Scientist: A glutamate sits midway along a strand, with another glutamate two places away on either side. That acidic stretch belongs to our target, nucleoid-associated protein A2V71_04020 from a candidate-phylum bacterium.

The target sequence is: MFDKAKQLYGLQKKARAIQKELKETEVEAKAANGLVSVVFNGEQHIQEVLIDESLLKPENKRDLEKALQQCVAEAISRVQAIASEKMKAIAGDLNIPGM

The starting antibody Fv is: VH: QVQLPESGPRLVKPSETLSLTCSVSGESRGYQRIKITWIRQHPGKGLEWIGNIRFNGEPEYSPSLKTRLTISIDTSKNQFYLRLNSATAADTAVYYCARLLREDDGGIYIPTGVDVWGQGTTVTVSS VL: DIVMTQSPLSLPVTPGEPASISCRSSQSLLSFFGTNRLDWYLQKPGQSPQLLIYLAKKRASGVPDRFSGSGSGTYFTLKISRVEAEDVGVYYCMQSLDSPPTFGQGTKVEIK

A model of the two together, with the target as the first chain:
Amino acid sequence: MFDKAKQLYGLQKKARAIQKELKETEVEAKAANGLVSVVFNGEQHIQEVLIDESLLKPENKRDLEKALQQCVAEAISRVQAIASEKMKAIAGDLNIPGM
Amino acid sequence: QVQLPESGPRLVKPSETLSLTCSVSGESRGYQRIKITWIRQHPGKGLEWIGNIRFNGEPEYSPSLKTRLTISIDTSKNQFYLRLNSATAADTAVYYCARLLREDDGGIYIPTGVDVWGQGTTVTVSS
Amino acid sequence: DIVMTQSPLSLPVTPGEPASISCRSSQSLLSFFGTNRLDWYLQKPGQSPQLLIYLAKKRASGVPDRFSGSGSGTYFTLKISRVEAEDVGVYYCMQSLDSPPTFGQGTKVEIK
């Protein structure tokens, strides 16, 4: 009974540490020669959207929309890949069958 | 070259608010991603983290100071602010404004290291 | 809070000779990404701290290669292969694995 409680506590502590590290990991995607960028964290939460002031004109609307779509798609894809790789590595460390 | 001078009153009376300004200059086009951290150094003691803030205005605070602490930004002036309410003698320190390093590893950033420090400003809390 | 303990607290040195400073943490600083969240700083007399080493082993920009960091988990070492007169000051380790970030108490390095 104490051994099961210790195991559950240990797993909860490790899970919280992993979640904290994912929150602190960030992925940046850039477009429009670096004038547009987005940042997501490892939990796929958006952290920043940066748009250079030179793009804040009506004639740049379509280019800005395209750049943002490109940035968001790339950032999400990369965050999902990083999270997947880290989950596989952690599962291997826990000796879970099927790895 | 990035510079982070701190300014504000050098003498603060007990129970009053300690207020400091960090003026950021010399940053390249990555400037908007700057994360500013406040650190203080007590007389005869080591360094203590106070809190940090991203350019988008989301602060983090030291748990021991959180109830008295406000960190904010004015993006039009590239200025970062520290307010610490209800000052006591224990708040006497040199206060640093500093930049958190963000290592670029193929577009993957792990915030680490405090790579640029202001010159520091001494604040004394005394009647 | 993670407690950081430095040794020695005072280190007299002779220029041209090696020096070594250790830092112990009350918990492992190894992140799940395989990096140790440990930095080293030097505060020269009358100056602000400056970053020397981050992620335990990486030398910050502009830092001479005579400085190197090593260690993992709970024990870390900063080494100066050949001390120069300009290396005097107080050295601090800092952890950034868990909030709040915490510093060691400092190691004062001075010329004999």
């Amino acid at each position: 009974m104490f051994d099961k409680a210790k195991q559950l506590y240990g797993l909860q502590k490790k899970a919280r540490a992993i979640q904290k590290e994912l929150k602190e990991t960030e992925v940046e995607a850039k477009a429009a020669n670096g004038l547009v960028s987005v940042v997501f964290n490892g939990e796929q939460h958006i952290q920043e959207v940066l748009i250079d002031e030179s793009l804040l004109k009506p004639e740049n609307k379509r280019d800005l929309e395209k750049a943002l779509q490109q940035c968001v798609a790339e950032a999400i894809s990369r965050v999902q890949a990083i999270a997947s790789e880290k989950m596989k590595a952690i599962a291997g460390d826990l000796n879970i069958p099927g790895m | 070259q990035v510079q982070l001078p701190e300014s504000g009153p050098r003498l603060v009376k007990p129970s009053e608010t300690l207020s400091l300004t960090c003026s950021v200059s010399g940053e390249s086009r990555g400037y908007q991603r700057i994360k500013i951290t406040w650190i203080r150094q007590h007389p005869g003691k080591g360094l203590e983290w106070i809190g940090n803030i991203r350019f988008n205005g989301e602060p983090e605070y030291s748990p021991s100071l959180k109830t008295r602490l406000t960190i904010s930004i004015d993006t039009s002036k590239n200025q970062f602010y520290l307010r610490l309410n209800s000052a006591t003698a224990a708040d006497t320190a040199v206060y640093y404004c500093a930049r958190l390093l963000r290592e670029d590893d193929g577009g993957i950033y792990i915030p680490t290291g405090v790579d640029v420090w202001g010159q520091g400003t001494t604040v004394t809390v005394s009647s | 809070d993670i407690v950081m303990t430095q040794s020695p607290l005072s280190l007299p040195v002779t220029p041209g000779e090696p020096a070594s400073i250790s830092c112990r943490s009350s918990q492992s600083l190894l992140s799940f990404f395989g990096t140790n969240r440990l930095d080293w700083y030097l505060q020269k007399p009358g100056q602000s701290p400056q970053l020397l080493i981050y992620l335990a082993k990486k030398r910050a920009s502009g830092v001479p290669d005579r400085f190197s960091g090593s260690g993992s988990g709970t024990y870390f070492t900063l080494k100066i292969s050949r001390v120069e007169a300009e290396d005097v000051g107080v050295y601090y380790c800092m952890q950034s694995l868990d909030s709040p970030p915490t510093f060691g108490q400092g190691t004062k390095v001075e010329i004999k």

Colleague: That glutamate is E26, between E24 and E28. Numbering is sequential along each chain; antibody residues carry VH or VL, and unlabelled ones are the target's. Initially, VH faces the strands with several arginines, while VL rests phenylalanines against the helices. Every structure and binding effect here is computed, not measured. The baseline is the best design so far.

Scientist: Do VH R29->M, Y109->K and P111->Y weaken or strengthen the grip?

Colleague: Neither, the predicted grip is essentially unchanged, so the baseline stays. In CDR-H3, VH K109 keeps the backbone hydrogen bond with E26 but loses tyrosine's bond to E28. VH Y111 now lies against E26, perhaps compensating. VH M29 makes no lasting contact.

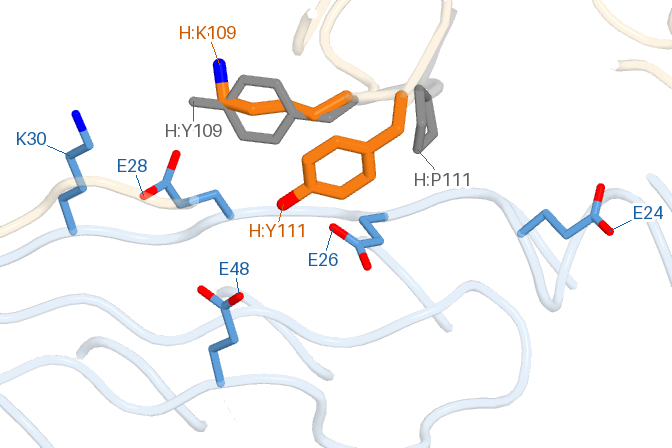
VH Y109->K and P111->Y near E24, E26 and E28, with old side chains gray, new ones orange and target residues blue. Dashes in these pictures mark polar contacts in a single prediction; the text follows the consensus of the predictions, so the two can differ.

Scientist: How do VL F32->Y and L97->Q alter recognition?

Colleague: Predicted recognition is about the same, and neither is kept. The CDR-L1 ring trades I90 for K14 and A17 while staying on I18 and E21. VL Q97 adds a hydrogen bond to E21, but VL F33 leaves T25.

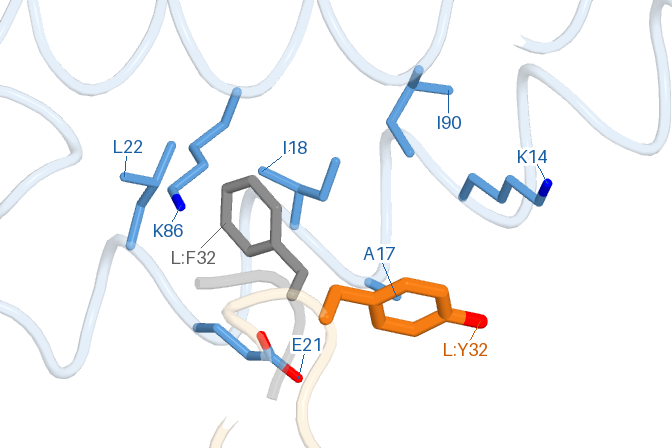
VL F32->Y among K14, A17, I18, E21 and I90.

Scientist: Is the design with VH R102->L and G107->D better, worse or the same?

Colleague: Worse, by prediction, with no reliable placement on the target. In the baseline, VH R102 forms salt bridges with E28 and E48, and VH G107 pairs backbones with E28. Removing a positive charge and adding a negative one plausibly suits this acidic surface poorly.

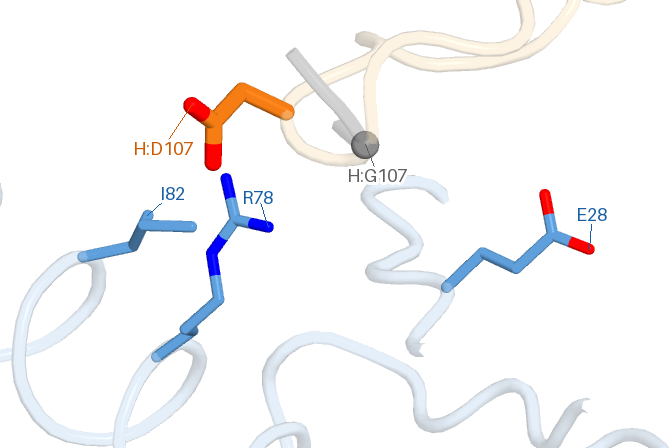
VH G107->D laid onto the earlier pose, near E28, R78 and I82.

Scientist: Do VH R102->G and I108->L make it bind less or more avidly?

Colleague: Less avidly, the prediction says, and again the pose is uncertain. Glycine cannot replace the arginine's salt bridges, and leucine reshapes a side chain that rested on I82. Losing the arginine is the common suspect, though it isn't tested alone.

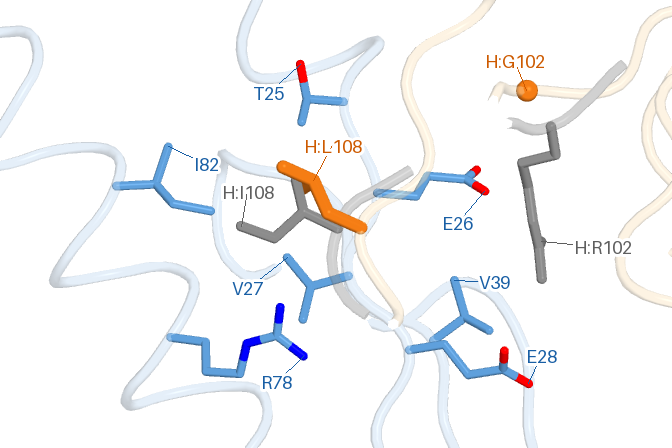
VH I108->L and R102->G near E26, E28 and I82.

Scientist: Should VH I108->K with VL S31->Y and F33->W bind worse than the baseline?

Colleague: Yes, it is expected to, and no trustworthy pose emerges. Lysine puts charge where isoleucine met hydrophobic I82. Tryptophan enlarges a ring lying against L22, T25 and K86, and tyrosine adds bulk near E21. Burying charge or crowding could be responsible.

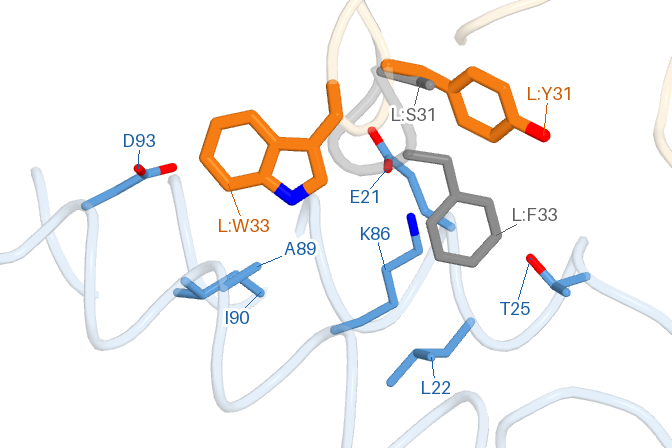
VL F33->W and S31->Y laid onto the earlier pose, near E21, L22, T25 and K86.

Scientist: Do VH R102->K and VL F32->V leave the target bound more firmly?

Colleague: No, about as firmly in the model, so we keep the baseline. VH K102 pairs with E26 instead of E28 and E48, suggesting that another positive residue can serve here. VL V32 loses I90, but retains I18 and E21 and adds a backbone hydrogen bond to K86.

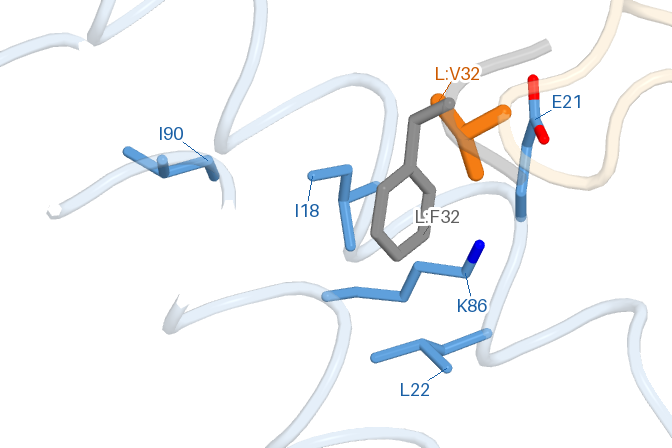
VL F32->V beside I18, E21, K86 and I90.

Scientist: What do VH P111->L and VL S31->G do to the grip?

Colleague: They are predicted to strengthen it, making this the new baseline. The proline only brushed E24; VH L111 pairs backbones with it and leans on E26. Leucine has the amide hydrogen that proline lacks, though so do other residues, and the earlier tyrosine made no such bond. VL G31, like serine, just grazes E21. Elsewhere, VH E60 gains a salt bridge with K23, and VH R54 trades E48 for Q47.

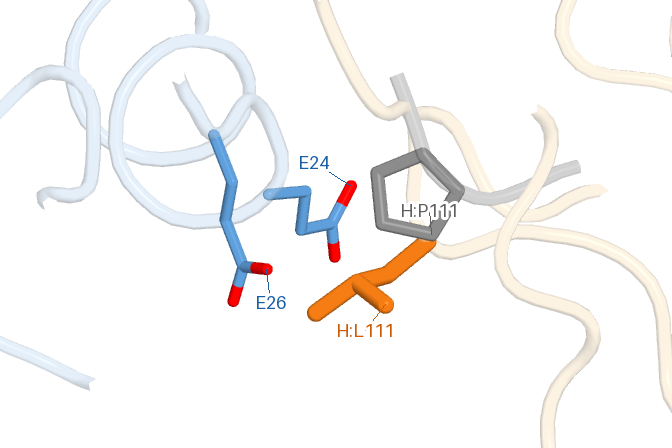
VH P111->L beside E24 and E26.

Scientist: How does recognition change with VH Q32->R, VH L100->F and VL F33->L?

Colleague: Predicted recognition improves, and all three carry forward. VL L33 exchanges L22 for T25 while holding E21 and K86, and VL R37 gains a salt bridge with E21. The smaller side chain may let the loop settle differently. VH R32 makes only glancing contact and VH F100 nothing steady, so any contribution from them is unexplained.

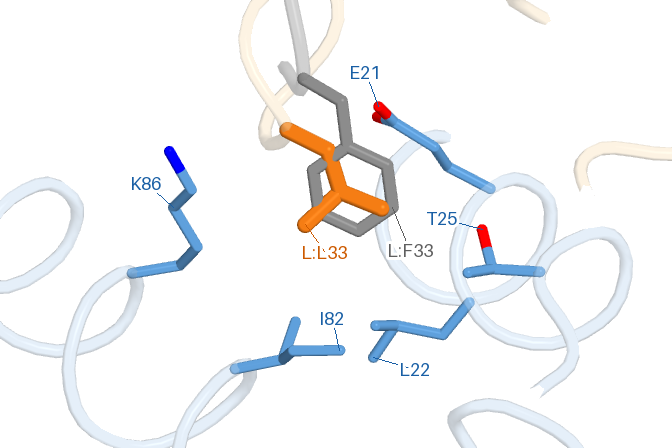
VL F33->L among E21, L22, T25 and K86.

Scientist: Is VH D104->Y with VL S99->D better, worse or the same?

Colleague: Better in the prediction, so it becomes the baseline. In CDR-L3, VL D99 still lies against K20 and adds a salt bridge, although VL D98 loses its own with R16. VH position 104 has no steady contact either way, but shedding an acid might help near an acidic strand.

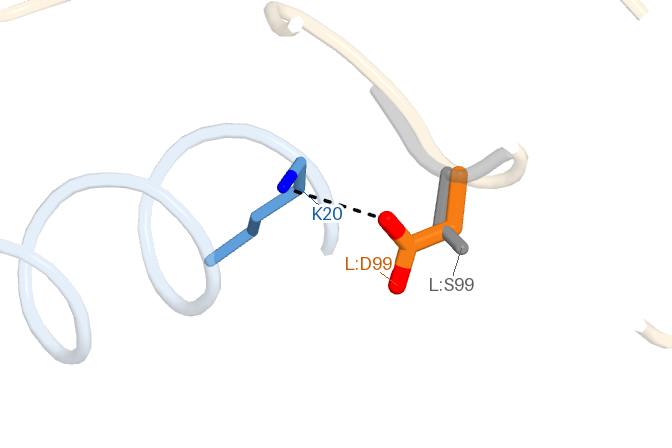
VL S99->D beside K20.

Scientist: With VH G107->N and VL D98->E, is binding less or more avid?

Colleague: More avid, as modelled, and both are kept. VH N107 retains glycine's backbone hydrogen bond to R78 and adds one from its side chain. The VL aspartate only skimmed K20, whereas the longer glutamate reaches K13, packing against it and forming a salt bridge. Either or both could account for the gain.

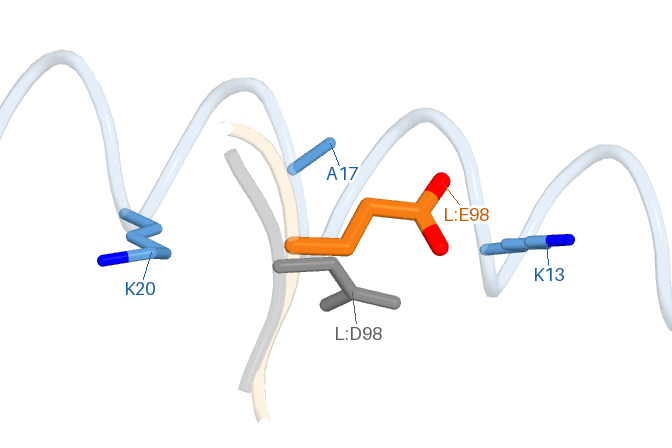
VL D98->E near K13, A17 and K20.

Scientist: Should we expect worse binding from VH K35->Y, R102->T and L111->K?

Colleague: Yes, it is predicted to fall below the baseline. VH Y35 swaps a salt bridge with E24 for a hydrogen bond to E26, and VH T102 loses the arginine's current salt bridge with E26. VH K111 does pair with E24, but VL R37 loses that partner and VH E60 comes close to its like charge. The new lysine apparently cannot offset these losses.

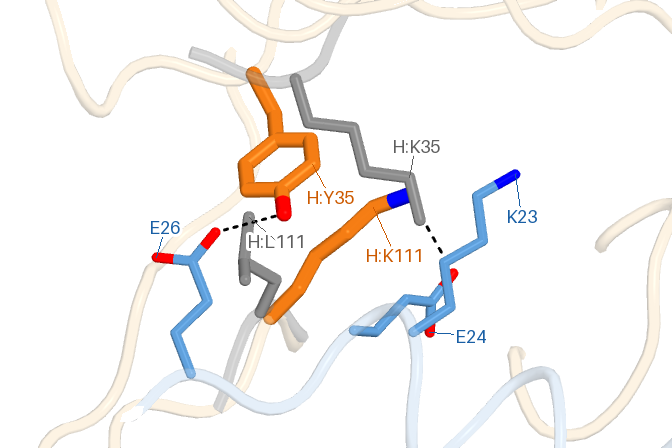
VH L111->K and K35->Y near K23, E24 and E26.

Scientist: Is the target held more firmly with VH R102->K and N107->S?

Colleague: No, less firmly in the prediction. VH K102 preserves the salt bridge with E26, while VH S107 keeps only the backbone bond to R78. Since lysine seemed tolerated earlier, I suspect the missing asparagine side chain, though the baseline has changed since then.

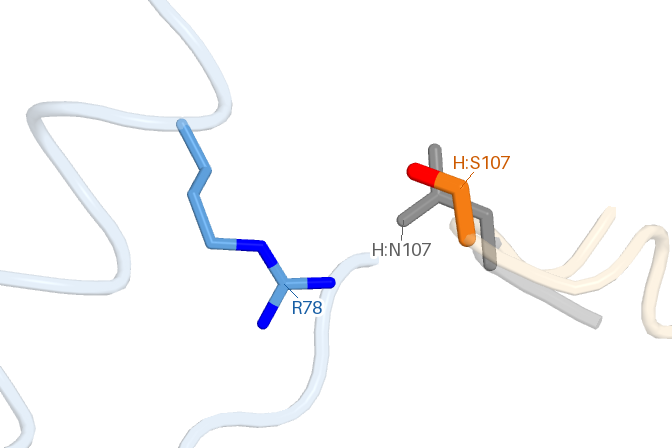
VH N107->S beside R78.

Scientist: Do VH Y109->H and VL E98->D tighten or loosen the grip?

Colleague: They loosen the predicted grip. VH H109 still pairs backbones with E26 but loses the hydrogen bond to E28. The shorter VL D98 leaves K13 for R16. VH R33 also shifts from E28 to E26, so the cost may be spread around.

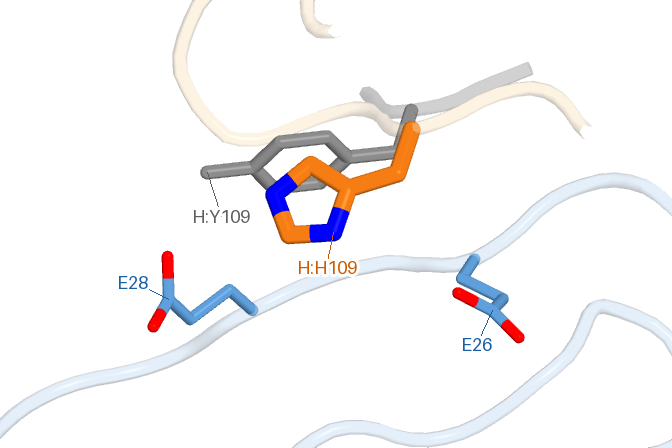
VH Y109->H beside E26 and E28.

Scientist: What happens to recognition with VH R33->H and R54->H?

Colleague: It is essentially unchanged in the model, and the baseline stands. These CDR-H1 and CDR-H2 arginines give up salt bridges with E26, E28 and E48. However, VH H33 hydrogen-bonds to E48 and touches V39, while VH H54 bonds to E26 and Q47. Well-placed hydrogen bonds seem able to stand in for charge here.

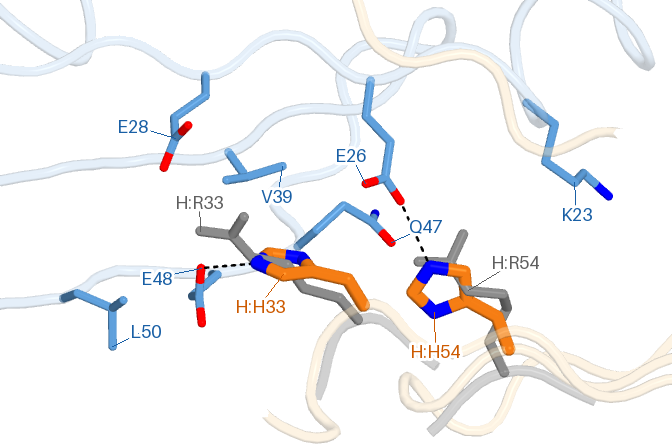
VH R33->H and R54->H near E26, E28, V39, Q47 and E48.

Scientist: Does VH I108->F with VL F32->E come out better, worse or the same?

Colleague: Worse, as computed. VH F108 adds I82 to the contact with T25, but neighbouring VH N107 loses its side-chain bond to R78. VL E32 gains a salt bridge with K14, yet places an acid against hydrophobic I18 and near D93, which may cost more than it earns.

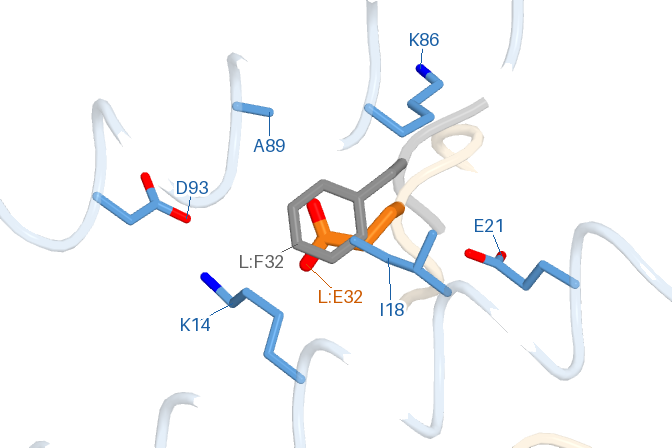
VL F32->E among K14, I18, K86 and D93.

Scientist: Do VH E103->Y and VL D99->Y give less or more avid binding?

Colleague: More avid, by prediction, and this is now the baseline. VL Y99 gives up the salt bridge with K20 but still packs there; a ring can lie along lysine's hydrocarbon stem. VH position 103 has no stable contact before or after. The contacts don't explain the gain, though removing acids may reduce repulsion.

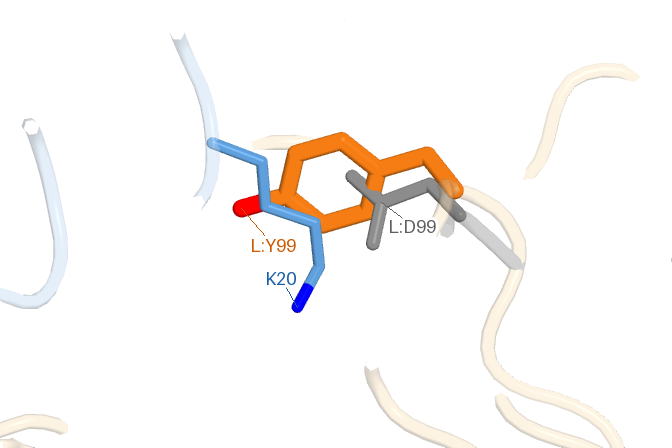
VL D99->Y beside K20.

Scientist: Would VH N107->G and Y109->T bind worse than that baseline?

Colleague: Yes, they are expected to. The backbone bonds to R78 and E26 survive, but the side-chain bonds to R78 and E28 disappear. Backbone contacts alone apparently don't hold CDR-H3 as well.

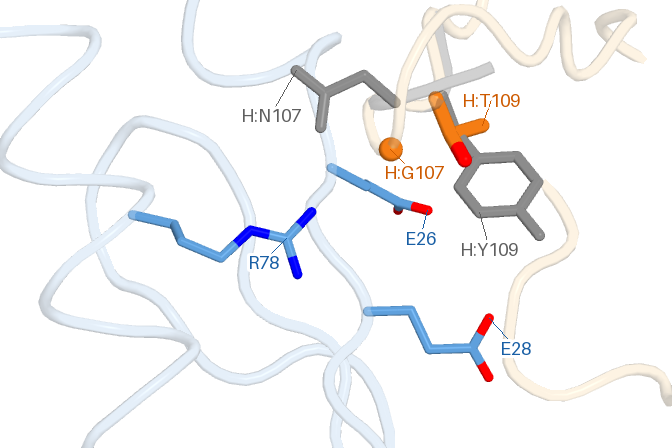
VH Y109->T and N107->G near E26, E28 and R78.

Scientist: Do VH R33->Q, VH Y109->W and VL F32->P leave the target more firmly bound?

Colleague: No, less firmly as modelled. VH Q33 hydrogen-bonds to E48 but loses the salt bridge with E26, and VH W109 lacks the hydroxyl that reached E28. VL P32 still touches I18 but forfeits backbone bonds to E21 and K86, plausibly because proline constrains the loop and has no amide hydrogen. VH K35 also lets go of E24.

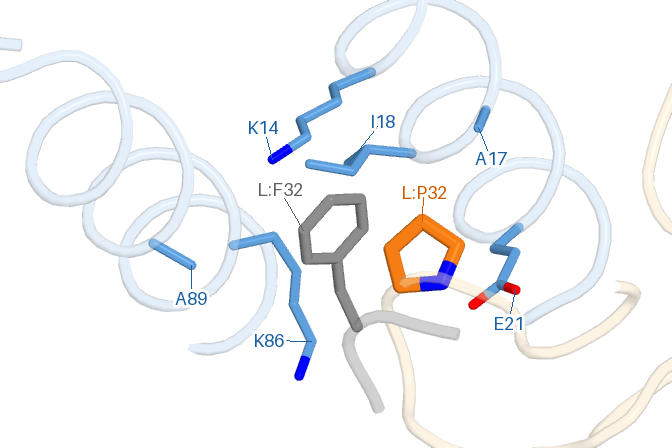
VL F32->P near A17, I18, E21 and K86.

Scientist: Which design is best overall?

Colleague: The one that adds VH E103->Y and VL D99->Y. It is predicted to bind far better than the start, with a confidently modelled interface. It also carries VH R32, F100, Y104, N107 and L111, and VL G31, L33 and E98.

Its sequence is: VH: QVQLPESGPRLVKPSETLSLTCSVSGESRGYRRIKITWIRQHPGKGLEWIGNIRFNGEPEYSPSLKTRLTISIDTSKNQFYLRLNSATAADTAVYYCARFLRYYDGNIYILTGVDVWGQGTTVTVSS VL: DIVMTQSPLSLPVTPGEPASISCRSSQSLLGFLGTNRLDWYLQKPGQSPQLLIYLAKKRASGVPDRFSGSGSGTYFTLKISRVEAEDVGVYYCMQSLEYPPTFGQGTKVEIK

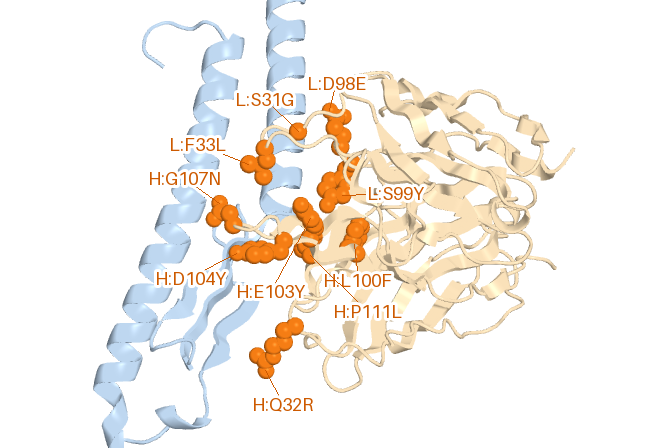
The whole final complex, with the target pale blue, the antibody pale orange and side chains that differ from the start as orange spheres.

Scientist: So what does this target want from a binder?

Colleague: The predictions favor backbone pairing with E24 and E26, through VH L111 and Y109, surrounded by positive or hydrogen-bonding side chains. VH R33, K35 and R54 and VL R37 supply those, with histidines tolerated together at VH 33 and 54. They also favor a positive residue at VH 102, tyrosine at VH 109 for E28, and asparagine at VH 107 for R78.

Along the helices, they favor uncharged packing from VL F32 on I18, VL L33 and VH I108 on T25, and VL Y99 on K20, with acids placed to reach lysines: VL E98 for K13 and VH E60 for K23.

Avoid adding acid to CDR-H3, removing the charge at VH 102, shortening VH N107 or VL E98, or putting glutamate or proline at VL 32. Because the substitutions come in groups, each preference remains an inference.